# Substitutions in a nanobody against a helix-turn-helix protein

The target is a helix-turn-helix domain protein from unclassified Chloroflexota.

Target sequence, possibly one domain of the protein: MPQSMASDTSSKAHTPPSLDLYTVAETAAILSVSQKSVFAWIKEGLLPAIRIGPGQKLIRVRRKDLEEFIARQQFPAPNSRPK

Starting nanobody, numbered sequentially rather than by an antibody scheme: QVQLQESGGGLVQAGGSLRLSCAASRSISDFLVMNWYRQPPGMQRELVATITSSGYTGYADSVKGRFTISRDRARNTVYLQMNSLKPEDTGVYYCNALEFNRATGRLVDYWGQGTQVTVSS

Computed backbone of the complex, before any changes:
Amino acid sequence: MPQSMASDTSSKAHTPPSLDLYTVAETAAILSVSQKSVFAWIKEGLLPAIRIGPGQKLIRVRRKDLEEFIARQQFPAPNSRPK
Amino acid sequence: QVQLQESGGGLVQAGGSLRLSCAASRSISDFLVMNWYRQPPGMQRELVATITSSGYTGYADSVKGRFTISRDRARNTVYLQMNSLKPEDTGVYYCNALEFNRATGRLVDYWGQGTQVTVSS
Repeated sequence: MPQSMASDTSSKAHTPPSLDLYTVAETAAILSVSQKSVFAWIKEGLLPAIRIGPGQKLIRVRRKDLEEFIARQQFPAPNSRPK
Repeated sequence: QVQLQESGGGLVQAGGSLRLSCAASRSISDFLVMNWYRQPPGMQRELVATITSSGYTGYADSVKGRFTISRDRARNTVYLQMNSLKPEDTGVYYCNALEFNRATGRLVDYWGQGTQVTVSS
């Protein structure tokens, strides 16, 4: 499949056919933490996020990034653990 | 509702191999992650391997280099290839899937019934 959809027309919010994005609230629910924690992890670069919408004010977490975050957290880390 | 059915367990000599399968009753792309856990005799269940819908994989240190998790999306099946088996790998192996239902906001774990793996020395 491909997708010759590599599209990218610059800052336009182009919706790809299968884009799964979660809000900060949904991400917090999935991870069982406060929204404050999710914002902190995004700010620290521990949880990748993107900005969308007019003025790029809306914060979203891609499904694949959330999945990978969950997968890594399931195994113990010596010195860090997001929650 | 989701059913997970494990198969492929059995008795094998140390150094041998087995491949476990976990067939899901729905598309495995619906899950955030799918996992293999194991429960050794008299011990707590422990995570062995994980795979995400995007194909990211992770392993417990005790099995790295010997076990490989994979999937067949067309068959809705996740596999655990277990090579160079040791007596310490003996236990019941469980398939697990994690789903987030966006409409209800609920996170749900699904578990299979388990399949016994016995590694004799």

Every structure and binding outcome here is a computed prediction, with no affinity measurement behind it.

## Round 1: Gly58Glu

What does an acidic side chain do at this CDR2 position? It is predicted to be harmless, and the starting design remains the reference, the best design so far. Gly58 only grazes target Phe75, and the glutamate finds no lasting partner. The nanobody adopts a different pose without a clear gain.

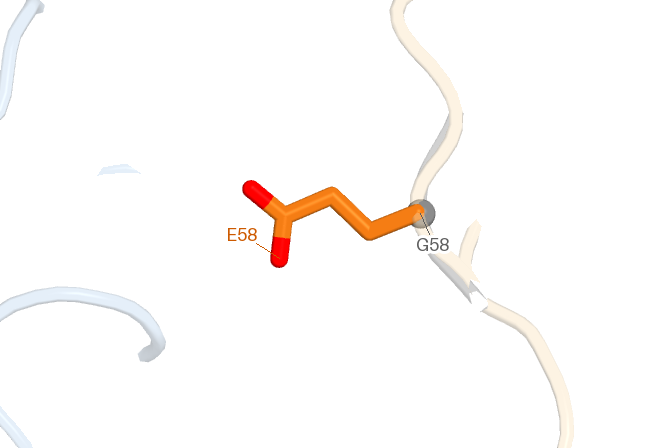
Gly58Glu, with the old binder laid onto the new pose, the old side chain gray and the new orange; target residues are blue in close-ups, but none is near enough here. Here and below, any dashes link polar atoms that lie close in one sampled model; the description keeps to bonds found in a majority of the models.

## Round 2: Ser54Thr/Leu107Tyr

How do slightly larger side chains fare in CDR2 and CDR3? The calculation disfavors the pair, so neither is kept. Threonine, like serine, only brushes target Lys64, Glu67 and Glu68. Leu107 rests against target Ile30, whereas tyrosine merely skims Ala29, Ile30 and Ser32. Losing that hydrophobic fit may matter, but the two effects cannot be separated.

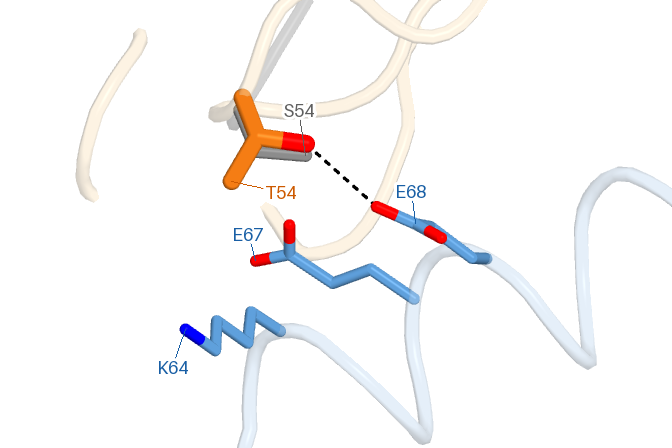
Ser54Thr beside target Lys64, Glu67 and Glu68, with the old binder laid onto the new pose.

## Round 3: Leu107Gly

What if position 107 has no side chain? This is predicted to be harmful and is dropped. The contact with target Ile30 disappears, although binder Leu32 gains one with target Arg63. In this version of the nanobody, leucine seems to provide useful cover for a nonpolar side chain.

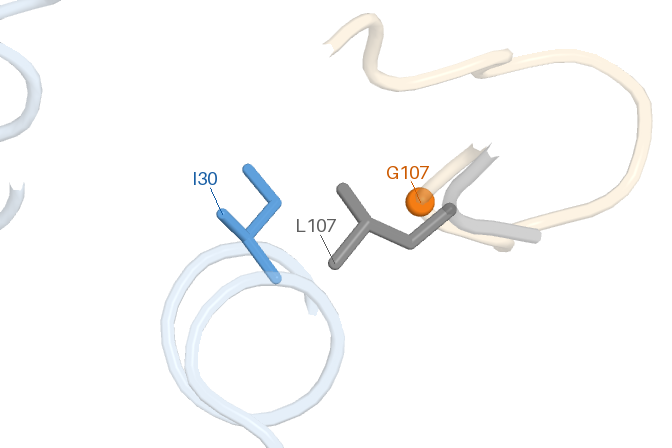
Leu107Gly with target Ile30.

## Round 4: Ser53Phe/Phe100Tyr

Can CDR2 take a ring while CDR3 gains a hydroxyl? Together they are predicted to be harmless, leaving the reference unchanged. Ser53 hydrogen-bonds to target Glu67 through both backbone and side chain; phenylalanine gives up those bonds and leans on target Arg63. Tyr100 keeps Phe100's contacts with target Tyr22, Glu26 and Ile30. Binder Ser54 now bonds to Glu67 and binder Leu98 meets target Ile70, which may compensate.

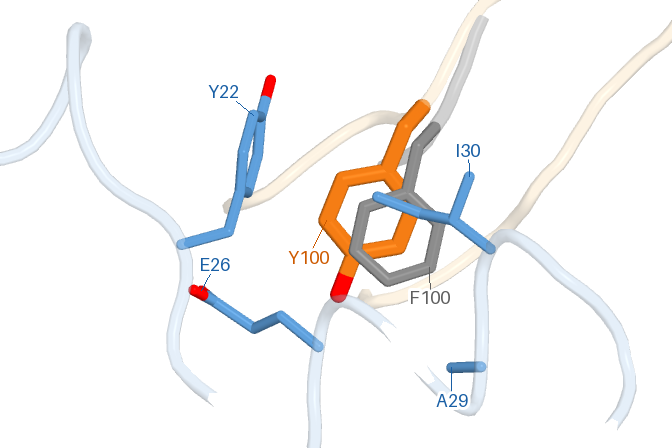
Phe100Tyr among target Tyr22, Glu26, Ala29 and Ile30.

## Round 5: Gly58Ile/Asp109Asn

What comes of a branched hydrocarbon in CDR2 and one less charge in CDR3? The pair is favored by the calculation and becomes the reference. Where glycine hardly reaches target Phe75, Ile58 nestles against Ala71, Arg72 and Phe75. Binder Leu32 also gains target Ile70, while binder Thr50 loses Phe75. Position 109 has no persistent target contact before or after. The new packing is a plausible explanation, but neither substitution is tested alone.

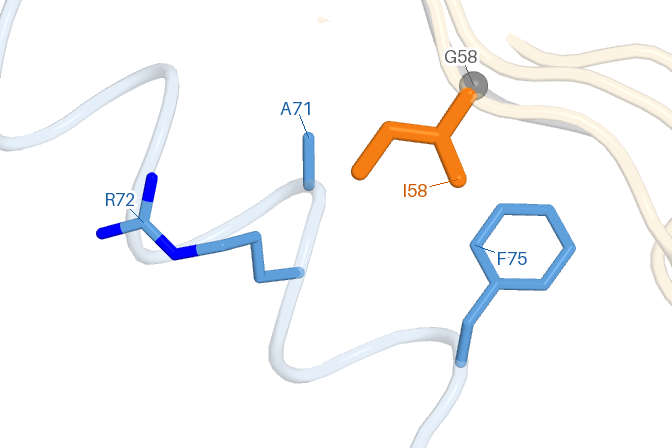
Gly58Ile beside target Ala71, Arg72 and Phe75, with the old binder laid onto the new pose.

## Round 6: Arg102Leu

Can leucine stand in for this CDR3 arginine? The swap is predicted to be harmful, so arginine stays. Arg102 forms a salt bridge with target Glu26, hydrogen-bonds to the backbone of Leu21 and lies against Tyr22. Leucine can make neither polar interaction and only brushes target His14, Thr15 and Pro17. Binder Phe100 also loses Tyr22 and Glu26, suggesting that the arginine helps seat the loop.

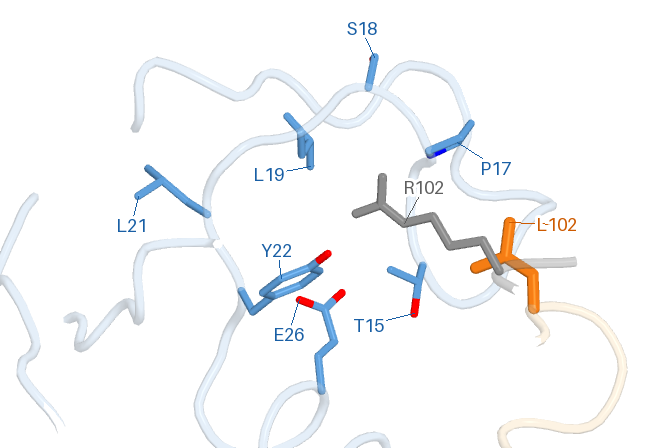
Arg102Leu with target Thr15, Pro17, Ser18, Leu19, Leu21, Tyr22 and Glu26.

## Round 7: Ile58Gln

What happens when position 58 turns polar? The calculation sees little difference, and isoleucine is retained. Glutamine loses target Arg72 but still lies against Ala71 and Phe75. Its methylene groups may supply enough packing, so a strictly hydrophobic residue does not seem necessary.

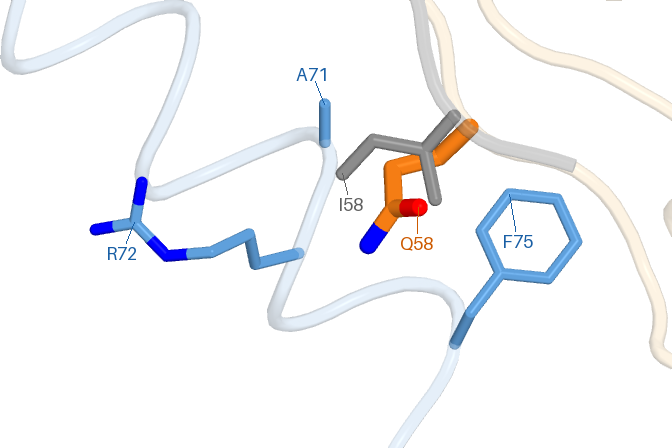
Ile58Gln beside target Ala71, Arg72 and Phe75.

## Round 8: Phe100Gly

How much does the ring at CDR3 position 100 count? Removing it is predicted to be harmless, though the reference keeps it. Phenylalanine sits against target Tyr22, Glu26 and Ile30, while glycine just grazes Tyr22 and Ile30. Binder Leu32 loses target Ile70, and binder Ser54 gains a backbone hydrogen bond to target Glu67. The contacts do not readily explain why the loss costs so little.

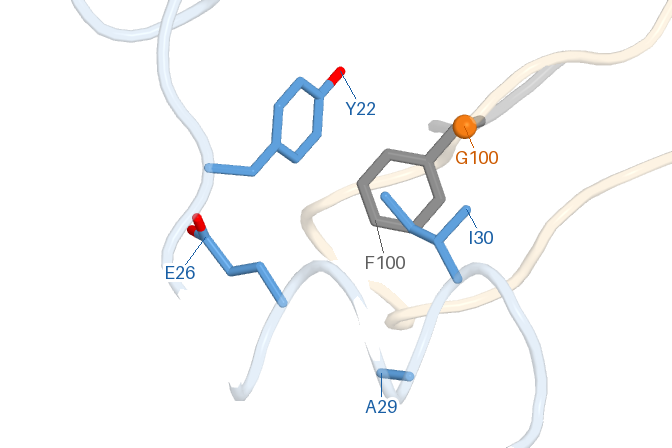
Phe100Gly among target Tyr22, Glu26, Ala29 and Ile30.

## Round 9: Tyr59Gln/Leu107Gly

How does glycine at 107 fare alongside a CDR2 substitution? This combination comes out neutral in the calculation and is not adopted. Position 59 makes only glancing contact with target Phe75 as either residue, and Gly107 again gives up target Ile30. Why the penalty of round 3 vanishes is unclear: Gln59 or the substitutions kept in round 5 could offset it.

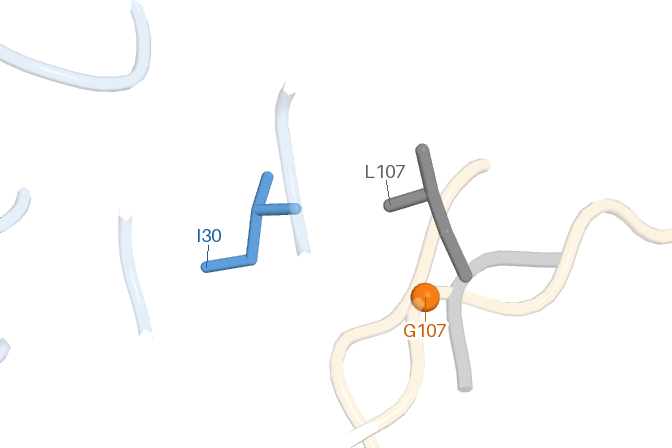
Leu107Gly with target Ile30.

## Round 10: Thr52His

What does an imidazole ring do at CDR2 position 52? It is predicted to be very harmful and is discarded. Thr52 fits against target Glu67, but with histidine no reliable arrangement of the complex emerges. The ring may be too large for the space beside that helix.

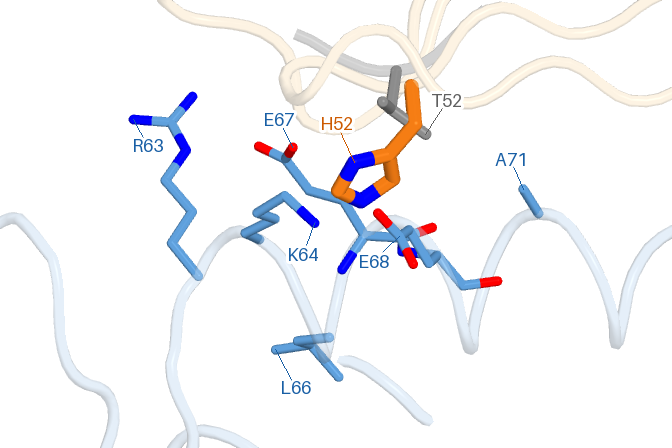
Thr52His laid onto the earlier pose, near target Arg63, Lys64, Leu66, Glu67, Glu68 and Ala71.

## Round 11: Asn35Arg/Arg102Met

What if CDR1 gains an arginine as CDR3 loses one? The calculation strongly disfavors this, and the reference stands. The variant cannot be placed on the target with confidence. Arginine is much longer than Asn35, which hydrogen-bonds to target Gln74, and methionine lacks the charge Arg102 offers target Glu26. Either could contribute.

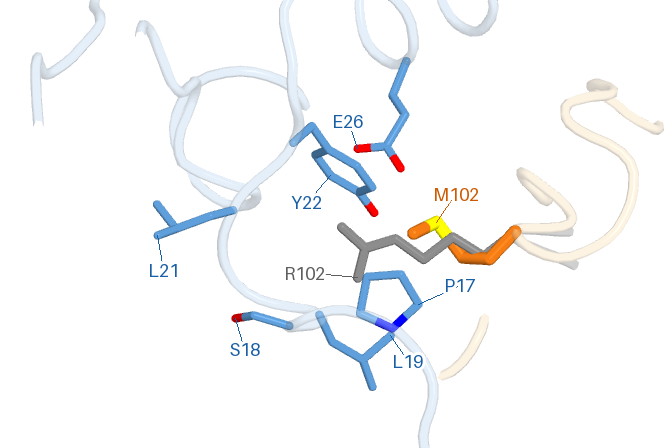
Arg102Met with target Pro17, Ser18, Leu19, Leu21, Tyr22 and Glu26.

## Round 12: Thr52Ile/Ser54Gly

How does CDR2 respond to giving up two hydroxyls? The pair is predicted to be very harmful and is set aside. Ile52 keeps threonine's contact with target Glu67 and adds Glu68, while position 54, already loosely engaged, now brushes only Glu67. Binder Ala60 gains target Phe75, but binder Leu32 loses Ile70 and binder Tyr56 loses Ala71. A larger, nonpolar group may suit these glutamates poorly, though the glycine could share responsibility.

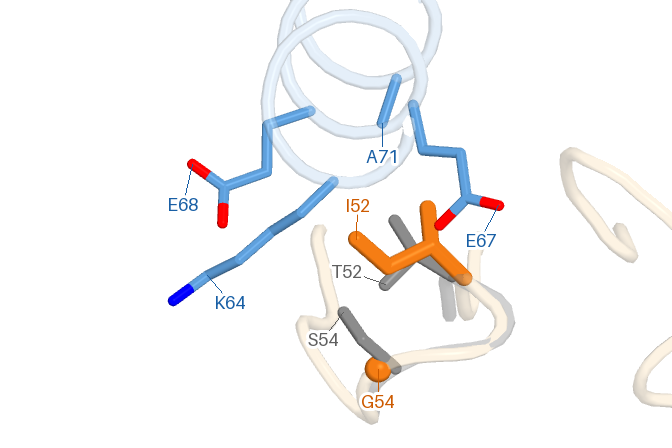
Thr52Ile/Ser54Gly beside target Lys64, Glu67, Glu68 and Ala71.

## Round 13: Leu32Val/Ser54Gly

What follows from trimming a side chain in both CDR1 and CDR2? The result is disfavored by the calculation and is not carried forward. Leu32 spans target Ile30, Glu67 and Ile70; the shorter valine misses Ile30. Gly54 again only skims Glu67. Among several shifts nearby, binder Phe31 loses its backbone hydrogen bond to target Arg63. Leucine's reach may help bridge two helices, but its role is not isolated.

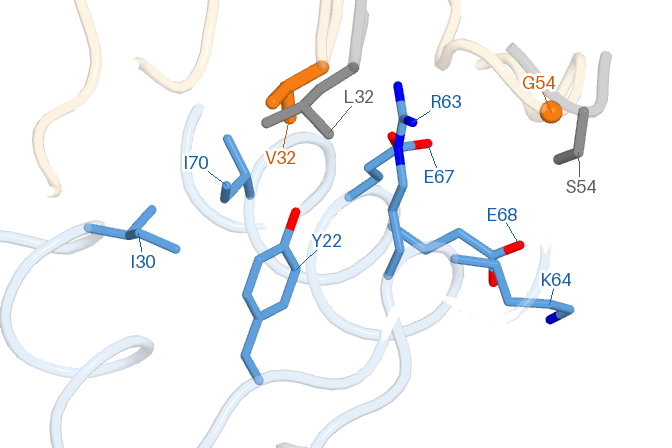
Leu32Val/Ser54Gly with target Tyr22, Ile30, Arg63, Lys64, Glu67, Glu68 and Ile70.

## Round 14: Asn35Asp/Arg102Asn

What about compact polar replacements at 35 and 102? They are predicted to be very harmful, and both are dropped. No trustworthy model of the complex results. Aspartate lacks the amide donor that Asn35 can offer target Gln74, and asparagine has neither the length nor the charge to reproduce the salt bridge with target Glu26. Their separate costs are unknown.

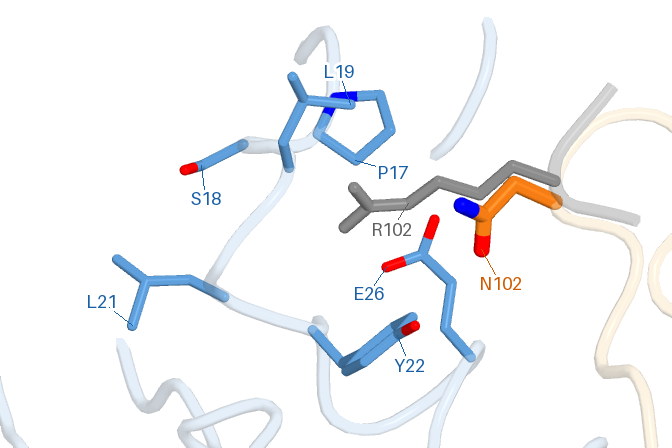
Arg102Asn laid onto the earlier pose, near target Pro17, Ser18, Leu19, Leu21, Tyr22 and Glu26.

## Round 15: Gly105Met

What does a long, flexible side chain do at CDR3 position 105? It is predicted to be helpful, and this variant becomes the reference. Glycine has no regular target partner, whereas methionine lies against target Ala25 and Glu26. Binder Phe100 also picks up target Ala29. The gain probably comes from covering more of this helix, where alanine leaves room for a nonpolar neighbor.

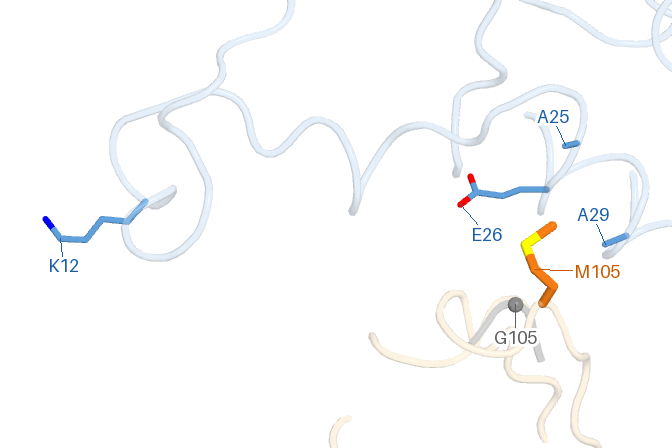
Gly105Met with target Lys12, Ala25, Glu26 and Ala29.

## Round 16: Thr52Gly

What if position 52 shrinks instead of growing? Glycine is strongly disfavored by the calculation, so threonine stays. The snug contact with target Glu67 fades to a graze. Binder Ser53 gains a hydrogen bond to target Arg63, while binder Arg102 loses one to the backbone of target Ser18. With histidine and isoleucine variants also faring badly, the site appears to need something close to threonine in size and shape.

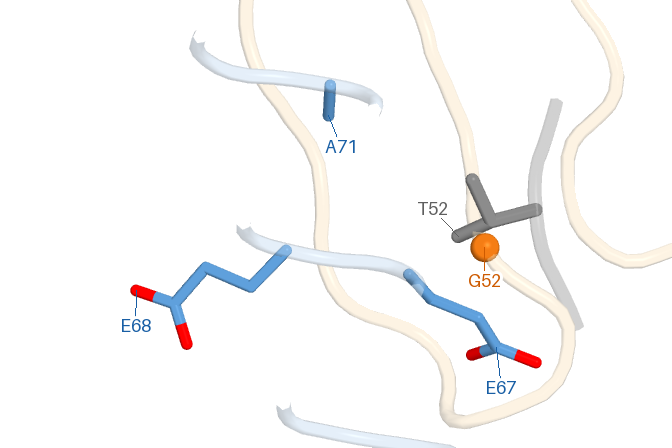
Thr52Gly beside target Glu67, Glu68 and Ala71.

## The resulting design

The best design carries Gly58Ile/Gly105Met/Asp109Asn. It is favored over the starting nanobody, and its interface is modelled with moderate confidence.

Final sequence: QVQLQESGGGLVQAGGSLRLSCAASRSISDFLVMNWYRQPPGMQRELVATITSSGYTIYADSVKGRFTISRDRARNTVYLQMNSLKPEDTGVYYCNALEFNRATMRLVNYWGQGTQVTVSS

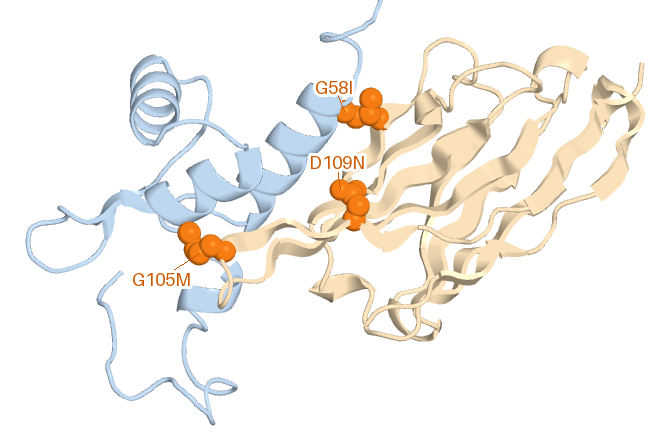
The final complex, with the target pale blue, the binder pale orange and side chains that differ from the start as orange spheres.

## What this target wants from a binder

Along the target helix running from Arg63 to Gln74, the predictions most clearly favor a small, branched threonine at binder position 52, against Glu67. They also support keeping binder Leu32 to span Ile30 and Ile70, and Asn35 to bond with Gln74, although both are changed only in pairs. Binder position 58 suits a side chain that reaches Ala71 and Phe75, whether isoleucine or glutamine.

Around target Tyr22 and Glu26, the predictions favor arginine at binder position 102 for its charge and hydrogen bonds, and methionine at 105 to cover Ala25 and Glu26. Leu107 is the safer choice against target Ile30, though its value depends on context. Binder position 100 is tolerant despite its broad contacts.

The calculations argue against enlarging or removing the side chain at binder position 52, neutralizing 102, or introducing charge at 35 along with that neutralization. They favor preserving these residues while extending packing onto the neighboring helical surface.